# Pairing strands with a beta helix domain

The starting design is a 65-residue minibinder that lays two of its strands against a right-handed beta helix domain-containing protein from Algibacter lectus. All structures and binding effects described here are computed, not measured.

Target: MGGVHIKGTKNLLVKDCLFDENGTAGQEGFAHNMYLRRVYGAEVRDSRFLNSTSANGINISYSEDIKIYNCEMSGNYFRGVRAANTDGYLVYDCIVQNNGNVGDFS

Starting design: MEITANLKKYTSVDLELEELPDGSIAQIPTLKIKKGGRELRFDFLDFDPELEEIVKNFKEEIEKQ

Structure prediction before any mutation:
Amino acid sequence: MGGVHIKGTKNLLVKDCLFDENGTAGQEGFAHNMYLRRVYGAEVRDSRFLNSTSANGINISYSEDIKIYNCEMSGNYFRGVRAANTDGYLVYDCIVQNNGNVGDFS
Amino acid sequence: MEITANLKKYTSVDLELEELPDGSIAQIPTLKIKKGGRELRFDFLDFDPELEEIVKNFKEEIEKQ
């Protein structure tokens, strides 16, 4: 079990949060600090997604219109932010550093 | 709607009505998940009637720990 996974909502706001050291041994690639699936409209801001021990800081799939800004995604096992099958996502004014055991930074 | 969390890391879950961050009057359902002095906050700007049941289930799971 990883951090917090939210599936099937719209117009979500996430602000002023600290996600740190989330992850599950044996679940590499799946236990993200935060996972948004089938989310239509979200604003993620003023938050830190740190040190996922087995996955990404933020993972997004099958979603639409996701804005992530004024956030930090650092020290995560894979990527700071990853999005797949998602239309209209934006990441800006963020600090993304020191992520990835496979050499990728995003 | 579905929400899952690693509840072994958290000590409480609450659903509260909050003002928007800009101070406007609208009361917004806010899911709060806490561990120690740290809090995760999720504001659901569009009402979803499933939130109350989800929070009830989370509270029951925490009590079983």

The binder's first strand makes backbone hydrogen bonds with target His5 and Lys7. Its fourth strand and the following loop pair with target Leu13 and Asn11, while binder Leu40, Phe42 and Phe44 rest on mostly hydrophobic side chains. Each mutant is built on the best design so far, the incumbent, and compared with it.

## The fourth strand and the N-terminus

M1F/L40K changes Met1, which touches target Thr9, and Leu40, which lies on target Cys17 and Phe19. The pair seems to diminish predicted affinity sharply, and no reliable pose emerges. A charged lysine on a nonpolar patch is a plausible cause, though the two edits cannot be separated.

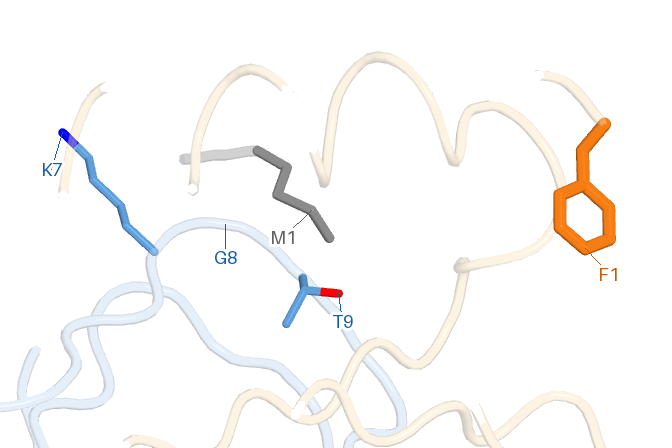
M1F overlaid on the incumbent's pose near target Lys7, Gly8 and Thr9, with the old side chain gray, the new one orange and target residues blue. In every panel, a dashed line is a polar contact in that particular model; the discussion ignores those that don't recur across predictions.

K8S/D43H replaces Lys8, which has no lasting target contact, and Asp43, which pairs with and leans on target Leu13. Predicted affinity improves, making this the incumbent. His43 keeps both contacts, Ser8 stays clear, and binder Arg41 gains a hydrogen bond to the backbone of target Asp16. An uncharged residue may suit the neighboring leucine better, but either edit could be responsible.

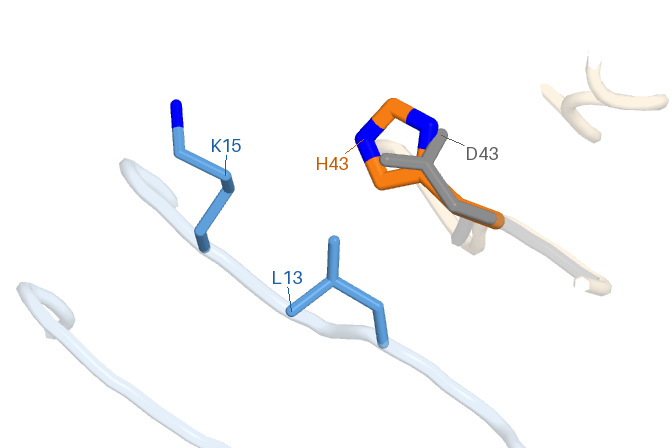
D43H beside target Leu13 and Lys15.

I3N/F44W alters Ile3, on target Ile6, and Phe44, on target Thr9 and Leu12. Modelled binding is far weaker than the incumbent's, with no dependable pose. Asparagine gives up a hydrophobic side chain, and tryptophan may be too bulky.

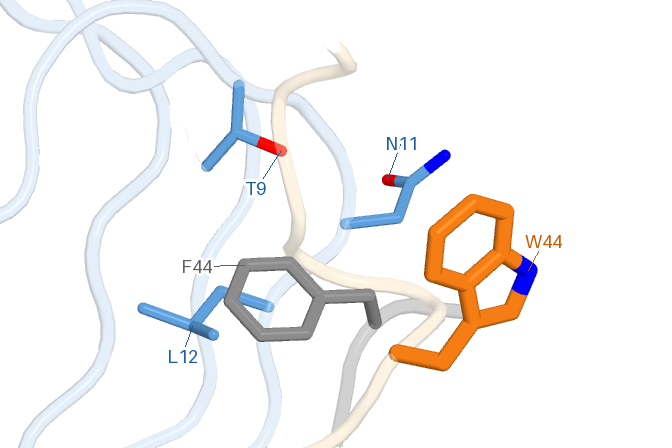
F44W overlaid on the incumbent's pose near target Thr9, Asn11 and Leu12.

T4P/H43I edits both pairing strands: Thr4 bonds to the backbone of target His5, and His43 to that of target Leu13. Should the binder carry both edits, its affinity is expected to fall steeply. The complex cannot be placed with confidence. Proline lacks a backbone NH and often disturbs strands, but isoleucine may share the blame.

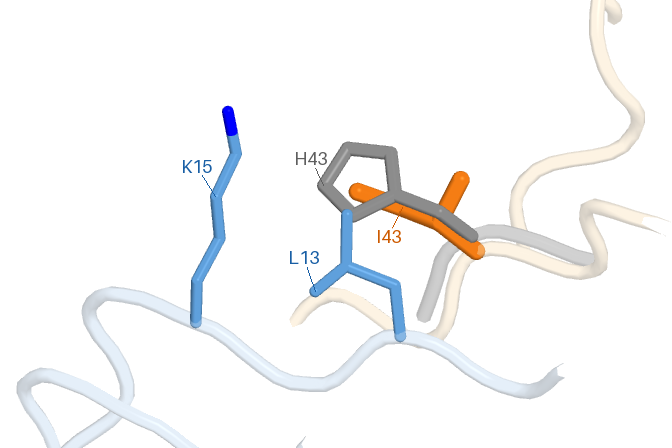
H43I beside target Leu13 and Lys15.

L40V/H43Y shortens the leucine on target Cys17 and Phe19 and enlarges the histidine on target Leu13. This seems to cut predicted affinity heavily. Both new residues keep their partners and binder Phe42 reaches target Met34, though the Arg41 bond disappears. Valine may fill its site less well, but the contacts hardly explain so large a drop.

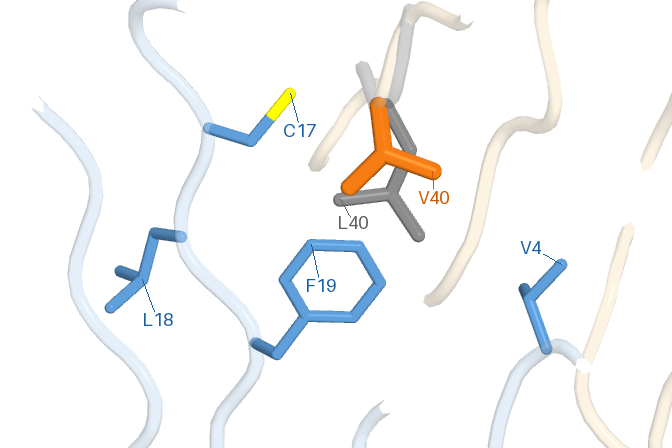
L40V with target Val4, Cys17, Leu18 and Phe19.

F42I changes only the ring that spans target Val4, Ile6, Val14 and Phe19. Predicted affinity is badly compromised. Ile42 keeps the three aliphatic partners but misses target Phe19, and binder Phe44 leaves target Thr9. Hydrophobicity alone appears insufficient here; the site probably needs the ring's breadth.

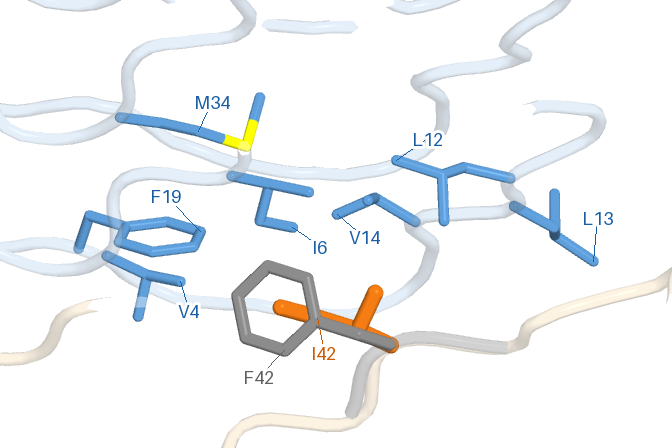
F42I among target Val4, Ile6, Val14 and Phe19.

## The two strand edges and their surroundings

T4Y/A5Y replaces Thr4, paired with target His5, and Ala5, which grazes target Gly3 and Val4. This mutant's computed binding is weaker than the incumbent's. The tyrosines lie against target His5 and Val4 and the backbone bond survives, but binder Ile3 leaves target Ile6. Two large rings may crowd this edge.

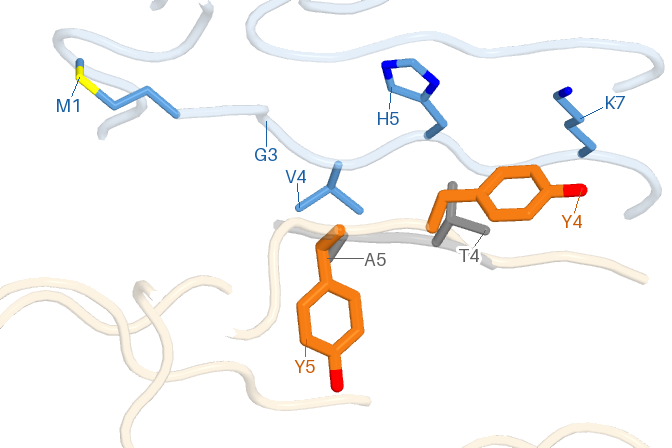
T4Y and A5Y near target Gly3, Val4 and His5.

I33H/L45I changes Ile33, a third-strand residue just brushing target Val4, and Leu45, which touches target Asn11 and bonds to its backbone. With these edits, affinity is predicted to rise, and both are carried forward. His33 makes no steady contact and Ile45 behaves like leucine. Binder Asn6 gains contacts with target Met1 and Gly2, and Lys9 bonds to the backbone of target Asp20, while the Arg41 bond goes. The benefit may be an indirect shift in seating.

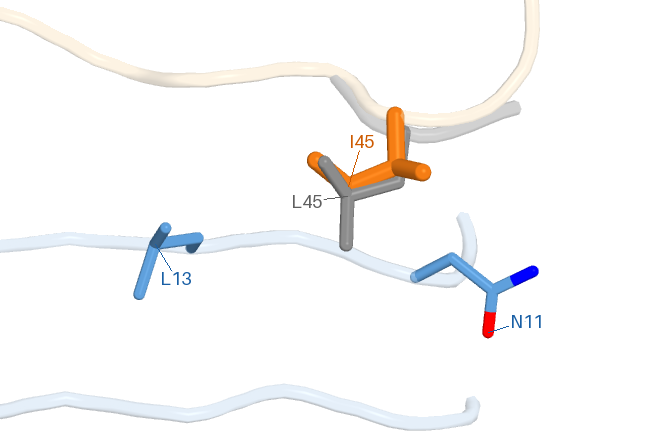
L45I beside target Asn11 and Leu13.

A5K/L40F enlarges Ala5, which skims the target's first four residues, and Leu40, on target Cys17 and Phe19. The pair seems to lower predicted affinity greatly. Lys5 touches target Val4 and bonds to the backbone of target Gly3, and Phe40 keeps leucine's partners. Binder Ile3, Asn6 and Lys9 each lose a contact, suggesting that the added bulk shifts the binder.

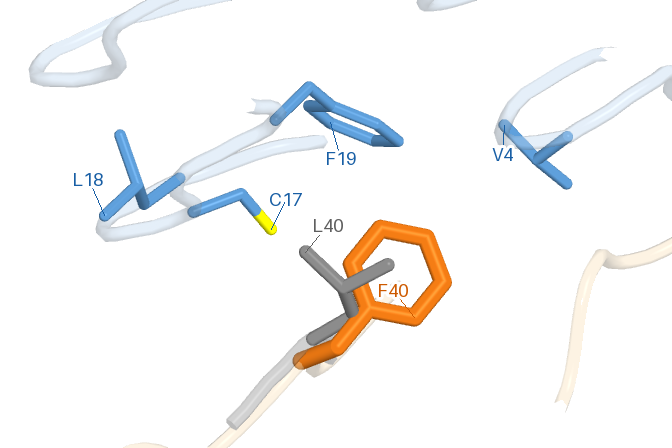
L40F, from A5K/L40F, with target Cys17, Leu18 and Phe19.

L40F/D46K combines the same edit over target Cys17 and Phe19 with a charge reversal at Asp46, which forms a salt bridge with target Lys10 and a hydrogen bond with target Asn11. Predicted affinity is severely compromised, and no credible pose remains. Lys46 may repel target Lys10, though Phe40 is also suspect, having now appeared in two poor mutants.

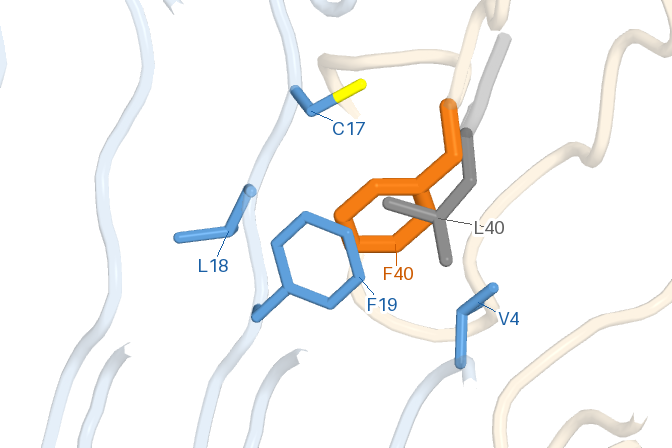
L40F, from L40F/D46K, with target Cys17, Leu18 and Phe19.

M1K/F44L replaces Met1, now on target Gly8, and Phe44, on target Ile6, Thr9 and Leu12. Binding is modelled as much weaker than the incumbent's, again without a trustworthy pose. Mutants with larger and smaller residues at 44 have both fared badly, hinting at a close fit for phenylalanine, although each carried a second edit.

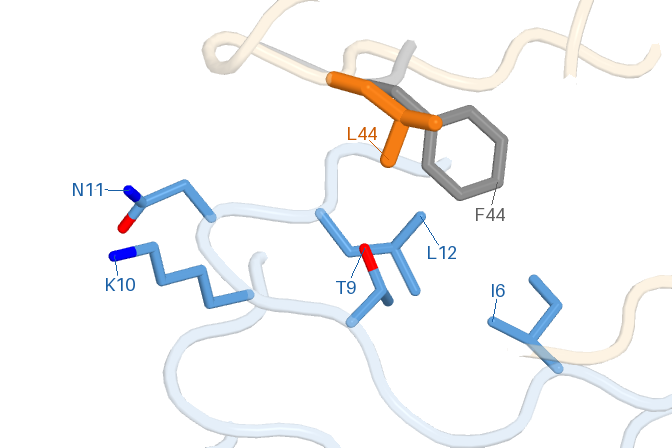
F44L among target Ile6, Thr9 and Leu12.

T4Q/A5M puts flexible side chains at Thr4, paired with target His5, and Ala5, beside the target's N-terminus. With both, affinity is expected to hold steady, so the incumbent stays. Gln4 keeps the backbone bond and Met5 reaches target Val4. Flexible chains may fit where two tyrosines struggled. Binder Ile3 leaves target Ile6 here too, so that loss alone is unlikely to explain the earlier declines.

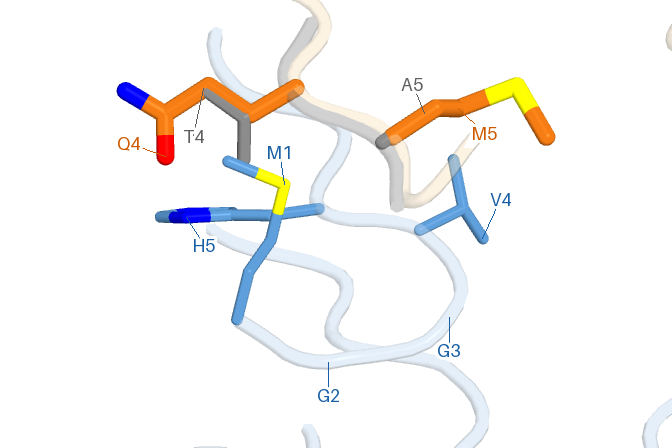
T4Q and A5M near target Gly3, Val4 and His5.

## Around target Asn11 and Leu13

I45L restores the original leucine in place of the isoleucine on target Asn11. It seems to leave predicted affinity intact, and Ile45 stays. The backbone bond and packing are unchanged. Since the two isomers look interchangeable, the earlier gain probably came from I33H.

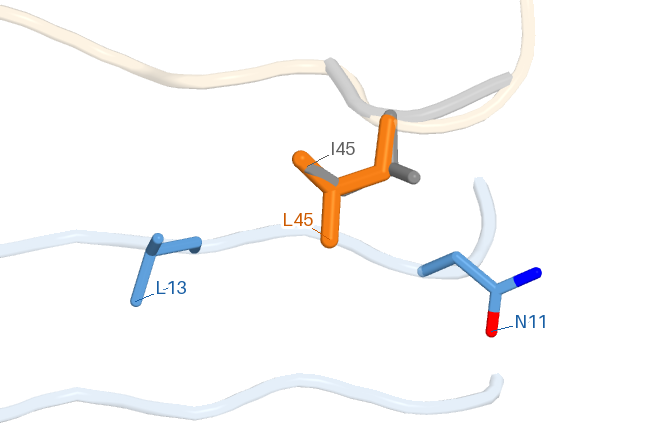
I45L beside target Asn11 and Leu13.

H43T shrinks the residue that pairs with and rests on target Leu13. Predicted affinity is essentially unaltered, and histidine is retained. Thr43 makes the same contacts, while binder Phe42 adds target Leu12. The position apparently needs no ring, and it tolerates a beta-branched side chain.

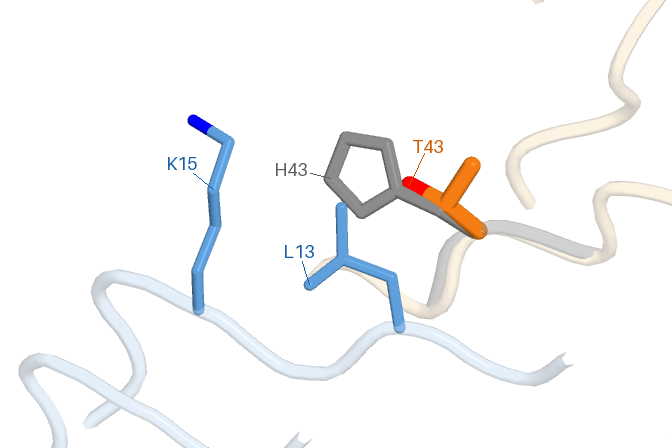
H43T beside target Leu13 and Lys15.

I45Y places an aromatic residue where isoleucine contacts only target Asn11. Its computed binding is stronger than the incumbent's, and it takes over. Tyr45 keeps the backbone bond and packing on target Asn11 and also reaches target Leu13. Covering that leucine probably outweighs the losses: binder Asp46 gives up its salt bridge and hydrogen bond, and binder Met1 leaves target Gly8.

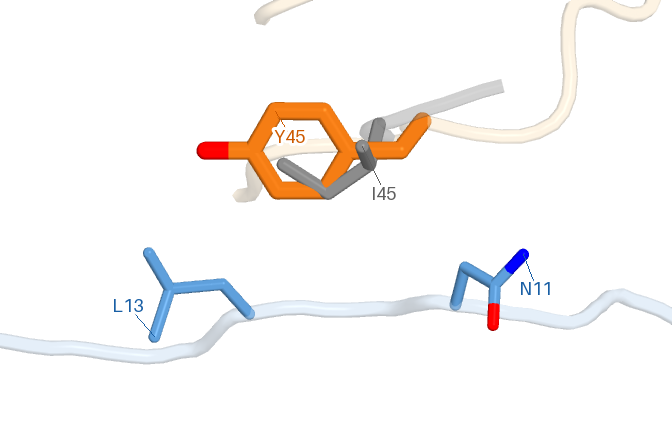
I45Y beside target Asn11 and Leu13.

## The central patch and the flanking loops

A5S/F42V changes Ala5, at the target's N-terminus, and Phe42, across target Val4, Ile6, Val14 and Phe19. Should the binder carry this pair, its affinity is predicted to plunge. Ser5 bonds to the backbone of target Gly3, which binder Asn6 releases. Val42 reaches only target Leu12 and Val14. Given the F42I result, an underfilled patch is the likely cause.

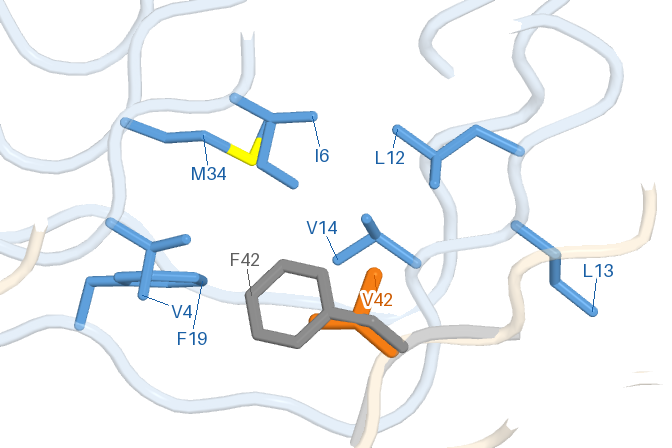
F42V among target Val4, Ile6, Leu12, Val14 and Phe19.

A5I/D46W enlarges Ala5, next to target Val4, and Asp46, which now just rests against target Lys10. The edits seem to reduce predicted affinity drastically. Ile5 touches target Val4, and Trp46 packs and hydrogen bonds with target Thr9 and Lys10. However, binder Ile3, Asn6 and Tyr45 each lose a contact, so the new interactions may come at the expense of the overall fit.

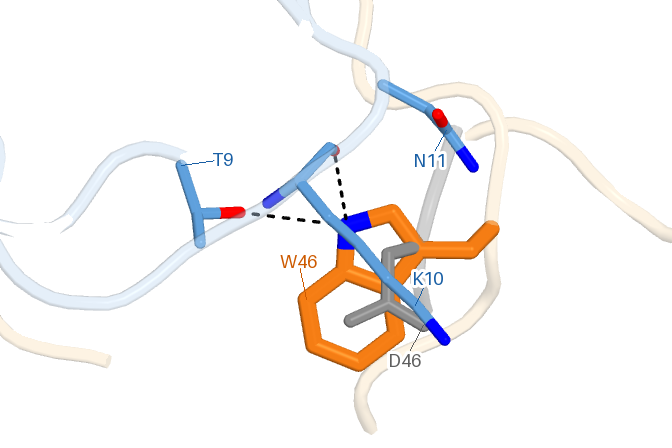
D46W with target Thr9, Lys10 and Asn11.

T4P/Y45L replaces Thr4, paired with target His5, and Tyr45, on target Asn11 and Leu13. Predicted affinity is compromised. Pro4 touches target Met1, His5 and Lys7 and keeps a backbone bond, presumably through its carbonyl, so proline here need not abolish the pose. Leu45 no longer reaches target Leu13. Giving up tyrosine's advantage could explain the decline, with proline's share uncertain.

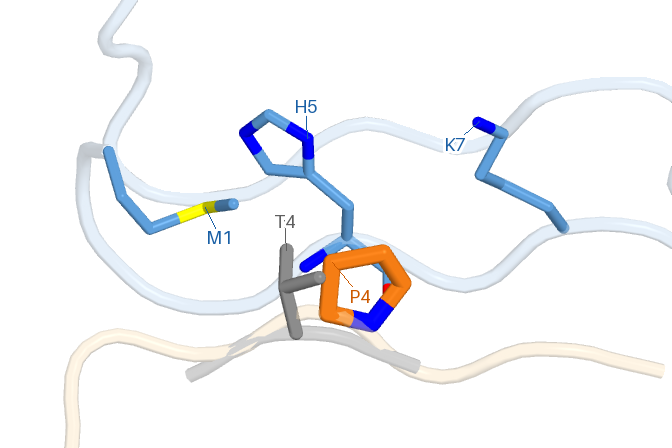
T4P near target Met1, His5 and Lys7.

K9S/D46Q removes two charges: Lys9, which bonds to the backbones of target Asp20 and Glu21, and Asp46, against target Lys10. Modelled binding is weaker than the incumbent's. Ser9 has no lasting contact, while Gln46 still touches target Lys10. Serine is probably too short to replace lysine's bonds, though losing the negative charge at 46 may also matter.

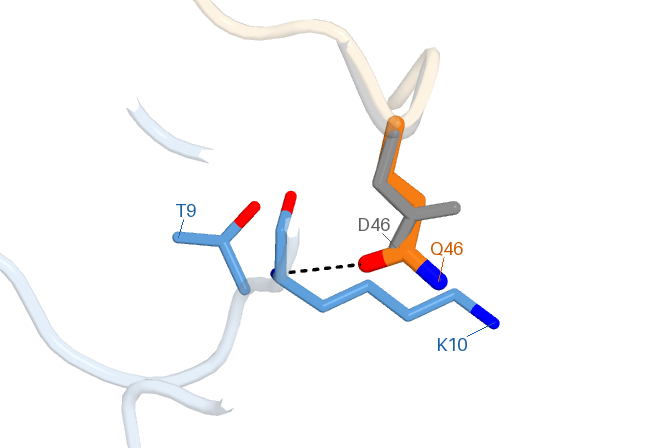
D46Q beside target Thr9 and Lys10.

## What the target wants from a binder

The best design overall is the I45Y mutant, which differs from the start by K8S/I33H/D43H/L45Y. It is predicted to bind far better than the starting design, and its modelled interface is a confident one.

Final design: MEITANLSKYTSVDLELEELPDGSIAQIPTLKHKKGGRELRFHFYDFDPELEEIVKNFKEEIEKQ

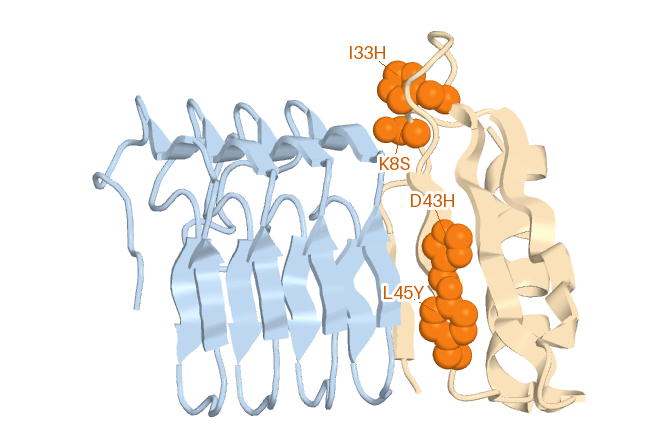
The final complex, with the target pale blue, the binder pale orange and side chains that differ from the start as orange spheres.

The predictions favor two paired edges around a hydrophobic center. Binder Glu2, Thr4 and Asn6 make backbone bonds along one edge, with Ile3 on target Ile6, and His43 and Tyr45 bond along the other. Between them, phenylalanine at 42 has the clearest support, spanning target Val4, Ile6, Val14 and Phe19. Leu40 and Phe44 also look worth keeping, although they were only changed alongside other edits.

At 45, the models prefer a side chain that reaches target Leu13 as well as Asn11, as tyrosine does. Position 43 accepts histidine or threonine, and histidine at 33 probably helps indirectly. At the rim, the favored design keeps Lys9 near target Asp20 and Glu21, Arg38 in a salt bridge with target Asp20, and Asp46 beside target Lys10.

Above all, the predictions argue against shrinking Phe42. More tentatively, they discourage resizing 40 or 44, putting a charge at 40, placing lysine or tryptophan at 46, and introducing proline or paired aromatic rings into the first strand. Added contacts are no guarantee, since several mutants gain them while predicted binding falls.